The starting design is an antibody Fv that sits across the N-terminal stretch and a neighbouring loop and helix of its target, an adhesin biosynthesis transcription regulatory family protein from Alteromonadales. Every structure and every effect on binding here is computed rather than measured.

Target: MKYLIQGGESSKRIALLLSLTRIDSKAIREALEDHYVLGVQDIVAVARHSVDRGNFTRAQKRLENVAATVEQIKELDWAKFIASGISQRLKDRM

Starting design: VH: QVQLVQSGAEVKKPGASVKVSCKAFGYTFTEYNMHWVRQAPGQGLEWVGWISIWFGAPNYAQKFQGRVTMTRDTSISTAYMELSRLRSDDTAVYYCARRVNDSPGLDIWGQGTMVTVSS VL: DIQMTQSPSSVSASVGDRVTIACRASESISNILNWYQQRPGKAPQLLIYAASNLQSGVPSRFSGSGSGTDFTLTINSLQPEDFATYYCQQTWSPLLTFGGGTKLEIK

Structure prediction before any mutation:
Amino acid sequence: MKYLIQGGESSKRIALLLSLTRIDSKAIREALEDHYVLGVQDIVAVARHSVDRGNFTRAQKRLENVAATVEQIKELDWAKFIASGISQRLKDRM
Amino acid sequence: QVQLVQSGAEVKKPGASVKVSCKAFGYTFTEYNMHWVRQAPGQGLEWVGWISIWFGAPNYAQKFQGRVTMTRDTSISTAYMELSRLRSDDTAVYYCARRVNDSPGLDIWGQGTMVTVSS
Amino acid sequence: DIQMTQSPSSVSASVGDRVTIACRASESISNILNWYQQRPGKAPQLLIYAASNLQSGVPSRFSGSGSGTDFTLTINSLQPEDFATYYCQQTWSPLLTFGGGTKLEIK
């Protein structure tokens, strides 16, 4: 299951997702930005920053897991928002 | 047996649009991005762009921004490239191509679709 | 954009010859350069990736070298099936670019 878009993520979004991980290697973080923000191929991003391919793959998986969890949170919050907005509109009309 | 099969040749007038299809066989379609490359008669290869198949999110070469649309239909394992406001210098063979994870190169190509734009 | 310049644009050679084709990038691309072979009327085929790695099924008479901006494709002991057009391609940038091609003709 993929939640992160190669070349389709903002720097701000990647930074927020990274803040929810224990990934602290500057080289791995920069390679992840090259891949997800700039759209550089994964094997090219690892080459650009001299990052181990296995370590990069594990970092991608960790970032995907965080992104998946964030989407689950958004689904729960969206349901609460819709229910709250609908209830308030009904009360206001009465 | 990994294979990309493209739609047949098209003849169009200037100002029209064309939509080329590329059907994937023998692999999990959504796991790989799809590139589009064109070649005018007697000329070299020109990269048009790519689309994330999983997300349907395209990235276009600057030259084609505003005229090209890349889409896909995951239910039939098919990618599409549509080029609008055609002109005679868009006459070319259009290829779809895929890369494998362990190589930066495009290792699987469709057979090509000839698009002829003539008045 | 990273521009790729191939030379020569065409070359005539005989079966059994050694041929070298050059490709130059407008800026450093490390070793992230691919080579393709295109026979007349056919789709291109990946020949070499990341400057020097042969794609599966490619004969050992093909080799690639280079890093930075200057790259070469070498074909040892040409065979009849090697008469084709050869393209280099960089994928270092998210904006991919091809060289102009080198047509290898039988003499």

Numbering runs sequentially along each chain, and binder residues are marked VH or VL. CDR-H2 covers the target's N-terminus: VH W54 lies against M1 and K2 and hydrogen-bonds to the K2 backbone, while VH F55 spans K2 through I5. Target Q6 rests against VH W50 and hydrogen-bonds to VH N33.

In CDR-H3, VH R99 leans on target Q41 and forms a salt bridge with D42, and VH P104 meets target I43 while its backbone bonds to Q41. VL I32 covers target V44, VL W92 engages target R48, and VL P94 sits over target L38 through V40.

The first design, VH N59->H in CDR-H2, has increased predicted affinity for the target. The asparagine only grazes target Q6 and G7, whereas the histidine hydrogen-bonds to the backbone of both and settles against G7. Glycine leaves its backbone accessible, which probably suits a flat, polar ring. This design becomes the incumbent, the best so far and the parent of what follows.

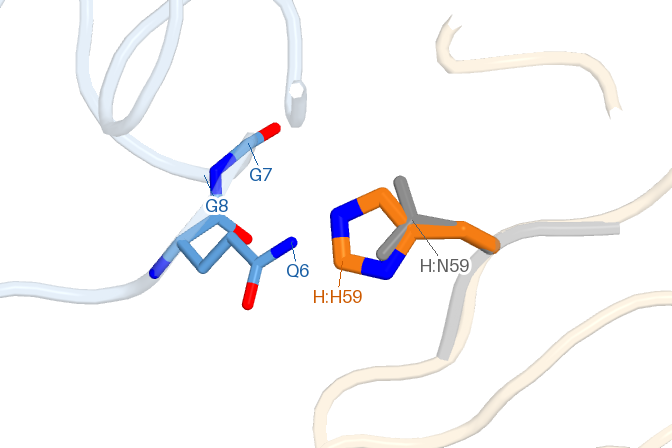
VH N59->H beside target Q6, G7 and G8, with the old side chain gray, the new one orange and the target's residues blue. Here and below, any dashes link polar atoms that lie close in one sampled model; a bond that most other predictions lack is treated as absent in the text.

After VH F55->G with VL T91->S, predicted affinity is reduced. Glycine gives up the ring's coverage of target K2 through I5, keeping only a brush with I5. VL 91, in CDR-L3, stays marginal to target Q41 and V44 either way. The lost packing is the likelier cause, though the pair cannot be separated, and neither is kept.

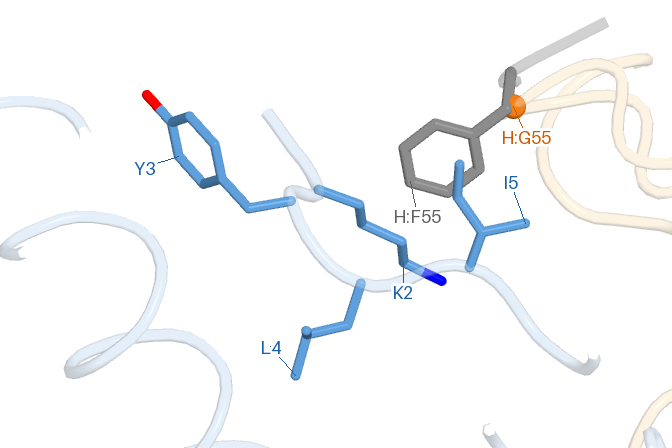
VH F55->G with target K2, Y3, L4 and I5.

If the incumbent acquires VH W54->Q, the complex is expected to be less stable. Glutamine scarcely reaches target K2, losing both the indole's packing and its hydrogen bond. Contacts shift elsewhere too: VH F55 leaves target Y3, and VH R99 trades its salt bridge for a hydrogen bond to target Q41. A flexible amide seems a poor replacement for a broad ring here, and the tryptophan stays.

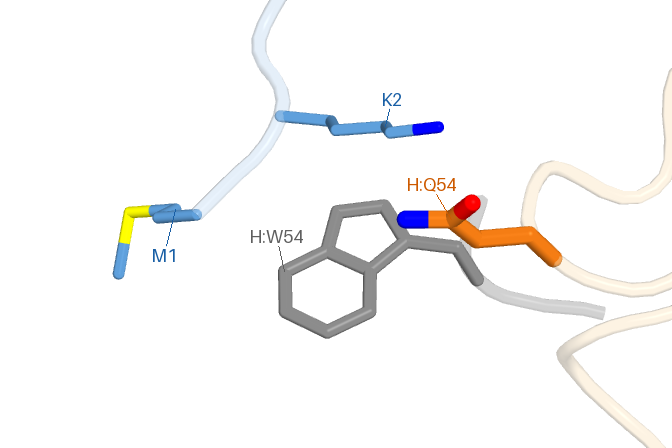
VH W54->Q with target M1 and K2.

Modelled next is VH S52->N, in CDR-H2, and it appears to impair binding severely. Serine has no consistent contact with the target, and asparagine only skims I5 and Q6. Meanwhile VH W54 loses its packing against target M1 and K2 and the VH R99 salt bridge goes, despite new contacts at target G39 and Q41. The larger side chain may crowd the loop as it stands, so the incumbent holds.

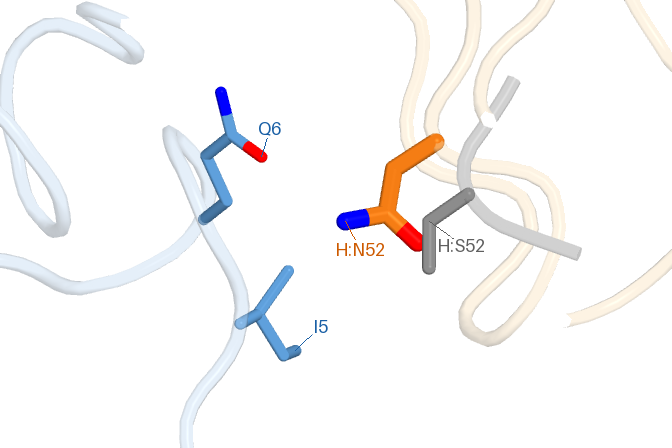
VH S52->N with target I5 and Q6.

Make VH N101->S and VL W92->D together, and predicted binding goes down sharply. The variant cannot be placed reliably, so only the old contacts guide us. VH N101, in CDR-H3, is peripheral to target I43 and R53, but VL W92, in CDR-L3, lies against target R48 and bonds to it through its own backbone. Aspartate might look a natural partner for arginine, yet losing the aromatic face plausibly costs more than the charge returns. Both substitutions are dropped.

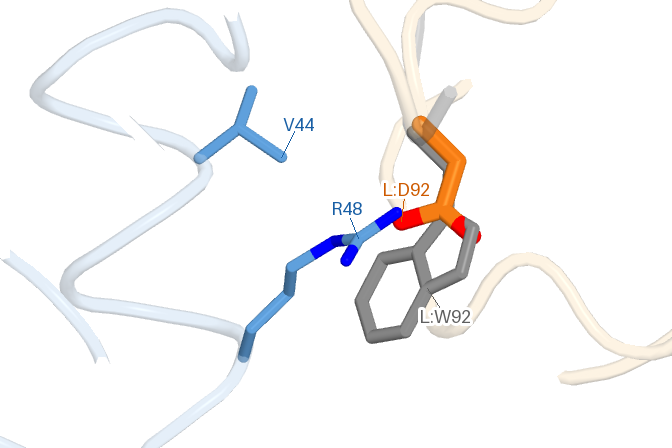
VL W92->D with target V44 and R48, superimposed on the earlier design's pose.

For VH P104->Q, the computed verdict is strongly destabilizing. The proline contacts target I43 and makes a backbone hydrogen bond to Q41, while the glutamine variant finds no dependable position on the target. Proline restricts the backbone, so it may be holding CDR-H3 in a useful shape. It is retained.

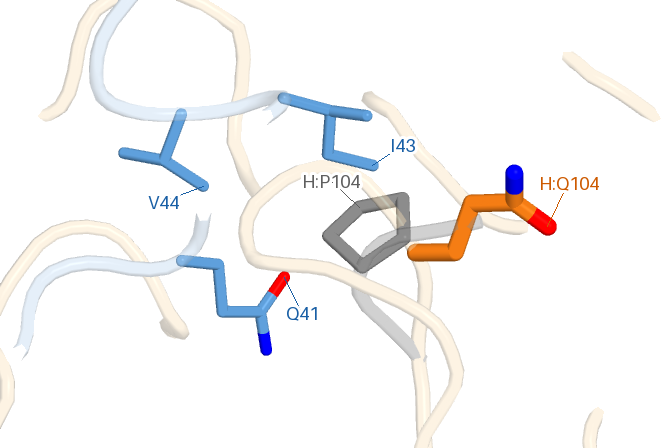
VH P104->Q with target Q41, I43 and V44, overlaid on the earlier design's pose.

The VH F55->L design's predicted affinity is greatly decreased. Leucine preserves hydrophobicity, but its branched shape may fit poorly where the flat ring lies along target K2 through I5. With the variant's placement uncertain, the contacts cannot explain why it fares worse than the design carrying glycine here. The incumbent is unchanged.

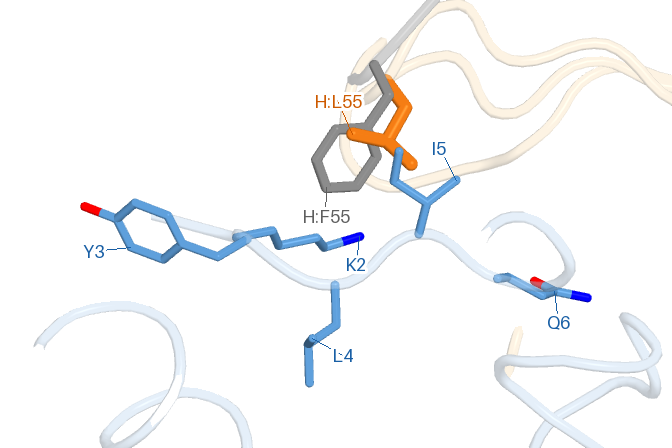
VH F55->L with target K2 through Q6, superimposed on the earlier design's pose.

After VH N33->D with VH N101->Y, predicted affinity is about the same. In CDR-H1, the hydrogen bond to target Q6 fades to a light touch, and in CDR-H3 the tyrosine merely grazes target R53. VH P104 also loses its backbone bond to target Q41. Either these bonds matter little or something compensates that the contacts do not show. The pair is not carried forward.

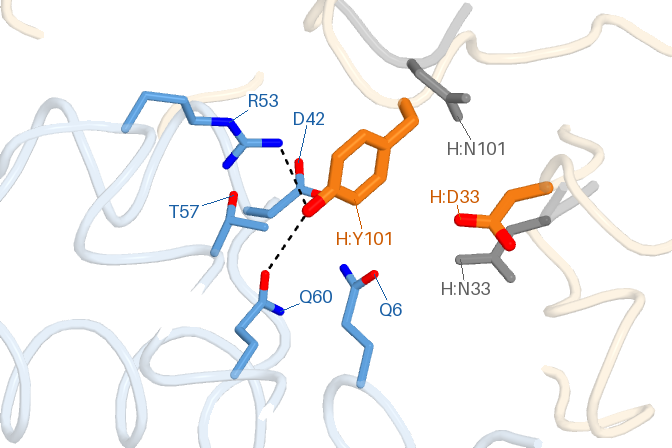
VH N33->D and VH N101->Y with target Q6, D42, R53, T57 and Q60.

If the binder acquires both VH S52->N and VH F55->G, the complex is predicted to be more stable. VH N52 now nestles against target I5 and hydrogen-bonds to the Q6 backbone, while VH G55 only brushes I5. Further off, VH R99 and the VH V100 backbone gain bonds to target Q41, as the salt bridge and the VH P104 bond disappear. Target G39 passes from VL P94 to VH W50.

Each substitution has already appeared in a design that scored below its parent, so context matters. The likely reading is that removing the ring gives asparagine the room, or the loop the flexibility, to reach the target backbone. This is the new incumbent.

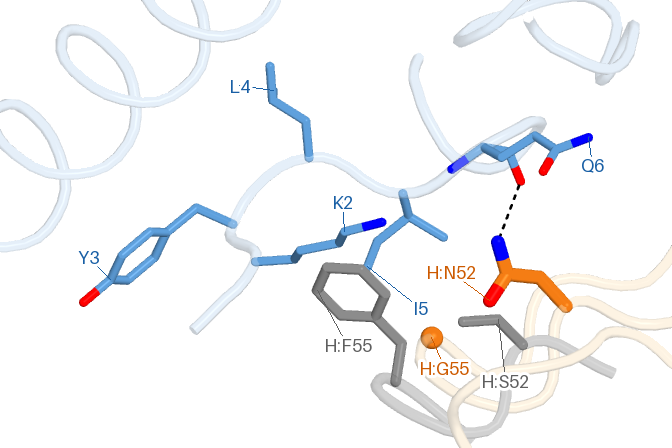
VH S52->N and VH F55->G with target K2 through Q6.

The next model carries VH H59->Y and VH S103->P, which appear to impair binding badly. In the incumbent, VH H59 rests on target G7 and bonds to its backbone, and the backbone of VH S103, in CDR-H3, bonds to target Q41. The variant has no trustworthy docking geometry. Tyrosine may be too long, or proline, which lacks an amide hydrogen and constrains the chain, may disturb the Q41 site. Neither is kept.

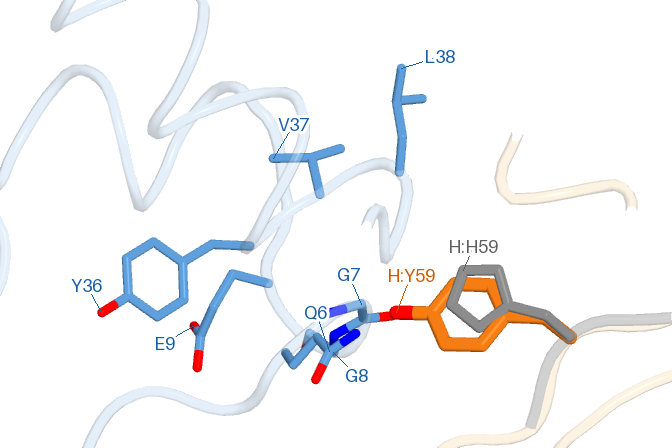
VH H59->Y with target Q6 through E9 and Y36 through L38, overlaid on the earlier design's pose.

Introduce VL P94->Y, and predicted binding falls steeply. This CDR-L3 proline fits against target L38 and V40, a compact nonpolar contact, and the tyrosine variant cannot be positioned with confidence. A large phenol probably overfills the site, and the loop may also miss proline's rigidity. The proline stays.

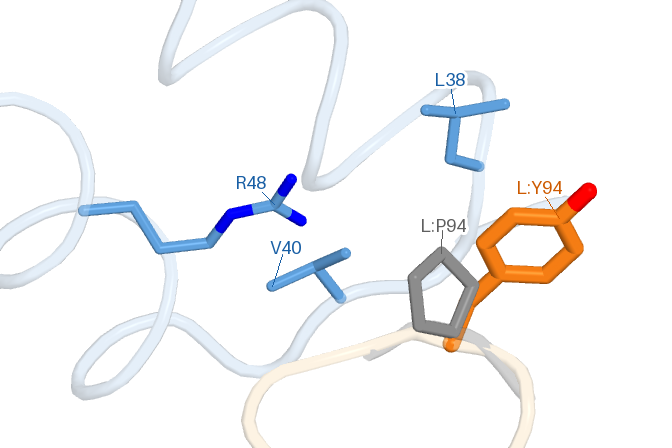
VL P94->Y with target L38, V40 and R48.

The computed call on VH S103->F is heavily destabilizing. The backbone hydrogen bond to target Q41 is present with either residue, so the contacts do not account for the loss. A bulky hydrophobic group may simply be hard to accommodate in this part of CDR-H3. The incumbent keeps its serine.

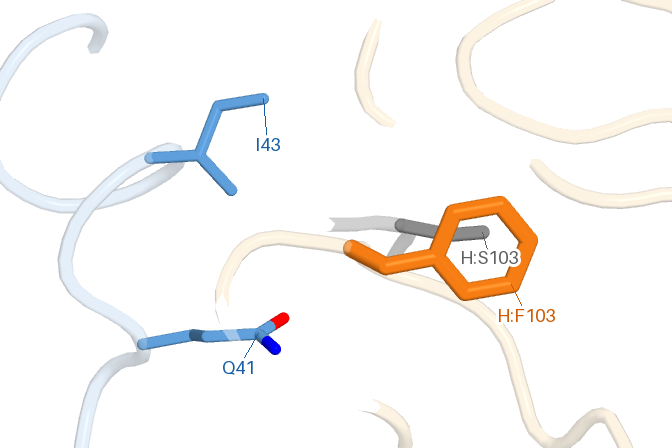
VH S103->F with target Q41 and I43.

The design combining VH H59->N and VH V100->D has increased predicted affinity. Back at VH 59, asparagine keeps the hydrogen bond to the target G7 backbone, and VH W50 takes over the packing against G7. Histidine had already lost its bond to target Q6 in this background, so its earlier advantage may have lapsed.

At VH 100, in CDR-H3, aspartate makes a backbone bond to target Q41 just as valine does, and no new contact shows a role for its charge. The gain cannot be assigned to either substitution, and both pass into the new incumbent.

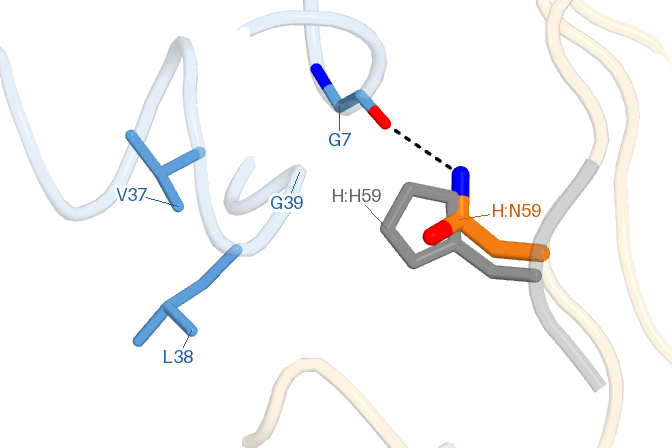
VH H59->N with target G7, V37, L38 and G39.

After VL W92->Q, predicted affinity is much reduced. The tryptophan now covers target A47 as well as R48, with its backbone still bonded to R48, and without it the model settles on no reliable arrangement. Glutamine could in principle make the same backbone bond, so this single substitution points to the indole's surface as what matters. The tryptophan is kept.

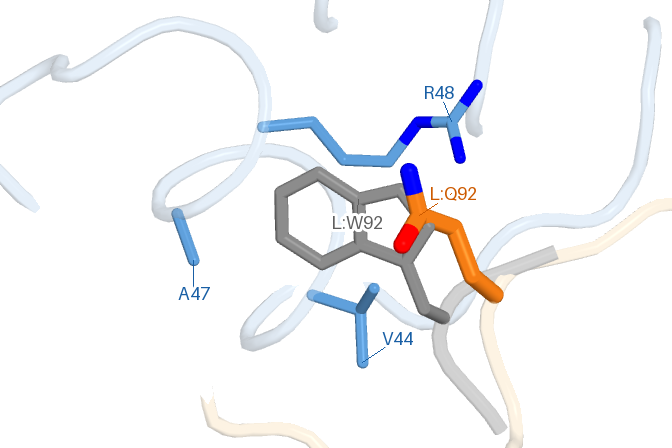
VL W92->Q with target V44, A47 and R48, superimposed on the earlier design's pose.

Should the binder acquire VH W54->Y, the complex is expected to be about as stable as before. Tyrosine preserves both the packing against target K2 and the bond to its backbone, and adds contact with I5. Set beside the earlier glutamine, this suggests that the position needs an aromatic ring able to hydrogen-bond. With no clear gain, the incumbent stands.

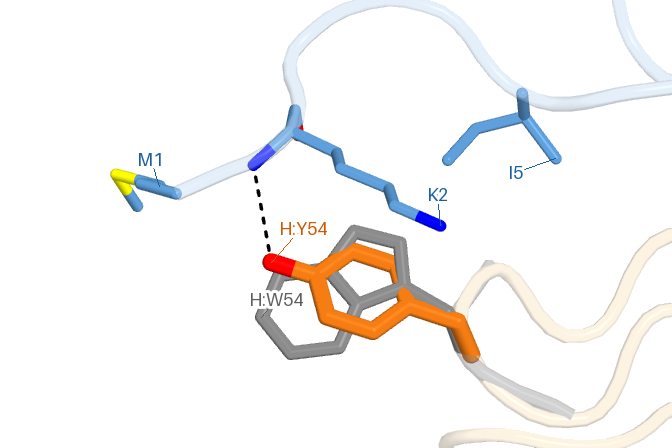
VH W54->Y with target M1, K2 and I5.

When VL T91->Y is modelled, it appears to weaken binding greatly. Threonine makes only glancing contact with target V44, and the variant's placement is unresolved. A residue that contributes little directly can still have little room around it, and tyrosine may push neighbouring loops out of position. The substitution is set aside.

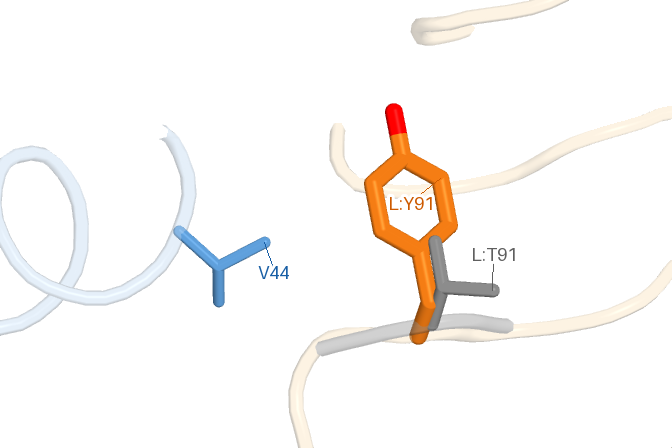
VL T91->Y with target V44.

Make VH D100->N along with VL S93->L, and predicted binding drops a long way. Locally little changes: VH 100 keeps its backbone bond to target Q41, and VL 93, in CDR-L3, still only skirts target R48. Elsewhere, VH N59 loses its bond to the target G7 backbone. Removing the charge or adding leucine's bulk could be responsible, but the contacts do not say which, and neither is adopted.

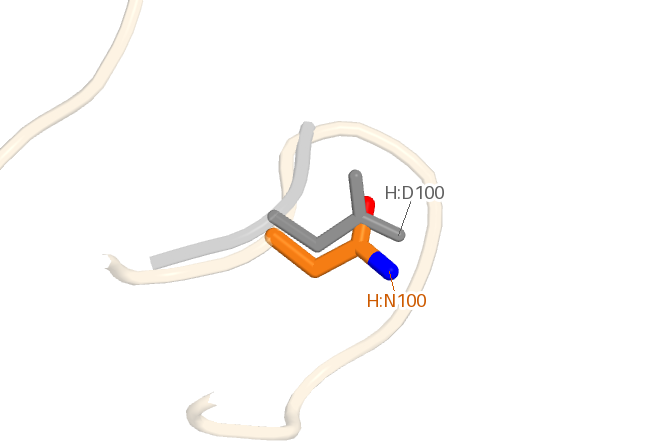
VH D100->N, with no target residue near enough to be drawn.

For VH P104->L, the prediction is strongly destabilizing. By now the proline only lightly touches target Q41, I43 and V44, yet replacing it again leaves no convincing bound arrangement. Since polar glutamine and nonpolar leucine both fare badly, its contribution is probably to loop conformation.

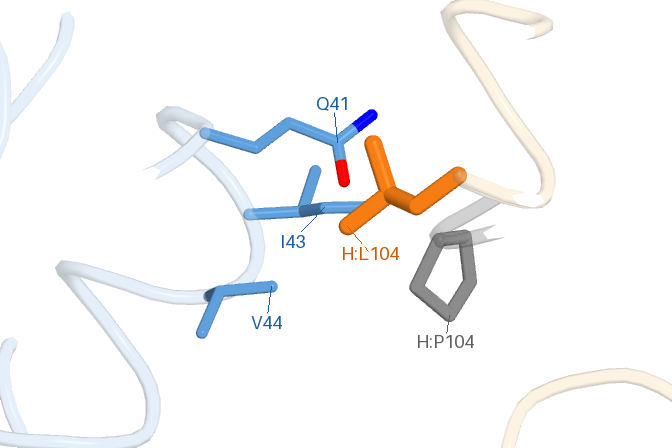
VH P104->L with target Q41, I43 and V44, overlaid on the earlier design's pose.

The best of the series is therefore the incumbent produced by VH H59->N with VH V100->D. It differs from the start by VH S52->N, VH F55->G and VH V100->D, with VH 59 back at asparagine. Its predicted binding is far better than the starting design's, and its interface is modelled with confidence.

Final design: VH: QVQLVQSGAEVKKPGASVKVSCKAFGYTFTEYNMHWVRQAPGQGLEWVGWINIWGGAPNYAQKFQGRVTMTRDTSISTAYMELSRLRSDDTAVYYCARRDNDSPGLDIWGQGTMVTVSS VL: DIQMTQSPSSVSASVGDRVTIACRASESISNILNWYQQRPGKAPQLLIYAASNLQSGVPSRFSGSGSGTDFTLTINSLQPEDFATYYCQQTWSPLLTFGGGTKLEIK

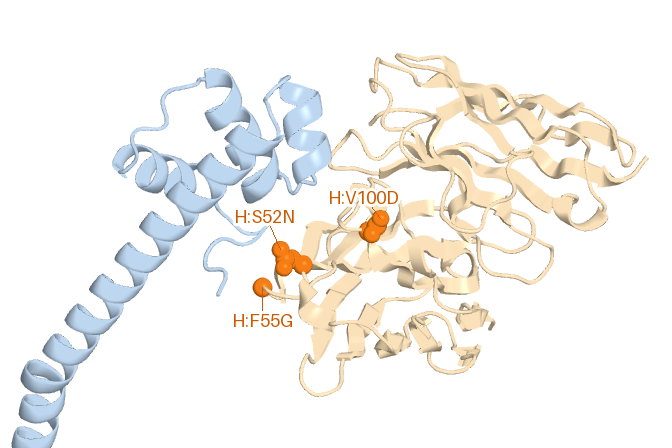
The whole final complex, with the target pale blue, the binder pale orange and the side chains that differ from the start as orange spheres.

Against this target, the predictions favor a binder that hydrogen-bonds along the N-terminal backbone, with VH W54 at target K2, VH N52 at Q6 and VH N59 at G7, supported by packing from VH W50. Tryptophan or tyrosine serves at VH 54. Asparagine at VH 52 is favored alongside glycine at VH 55 and disfavored beside phenylalanine, and VH 59 takes asparagine or histidine depending on its surroundings.

At target Q41, they favor a CDR-H3 that presents VH R99 and the backbones of VH 100 and VH 103, with aspartate and serine at those positions in the best design and proline at VH 104. The salt bridge to target D42 appears dispensable. The light chain supplies nonpolar surface: VL I32 at target V44, the broad ring of VL W92 at A47 and R48, and compact VL P94 at L38 and V40.

The predictions argue against exchanging either of the tryptophans at VH 54 and VL 92 for a smaller polar residue, replacing the prolines at VH 104 or VL 94, or putting large rings at VH 103 or VL 91, even where the existing side chain seems to do little.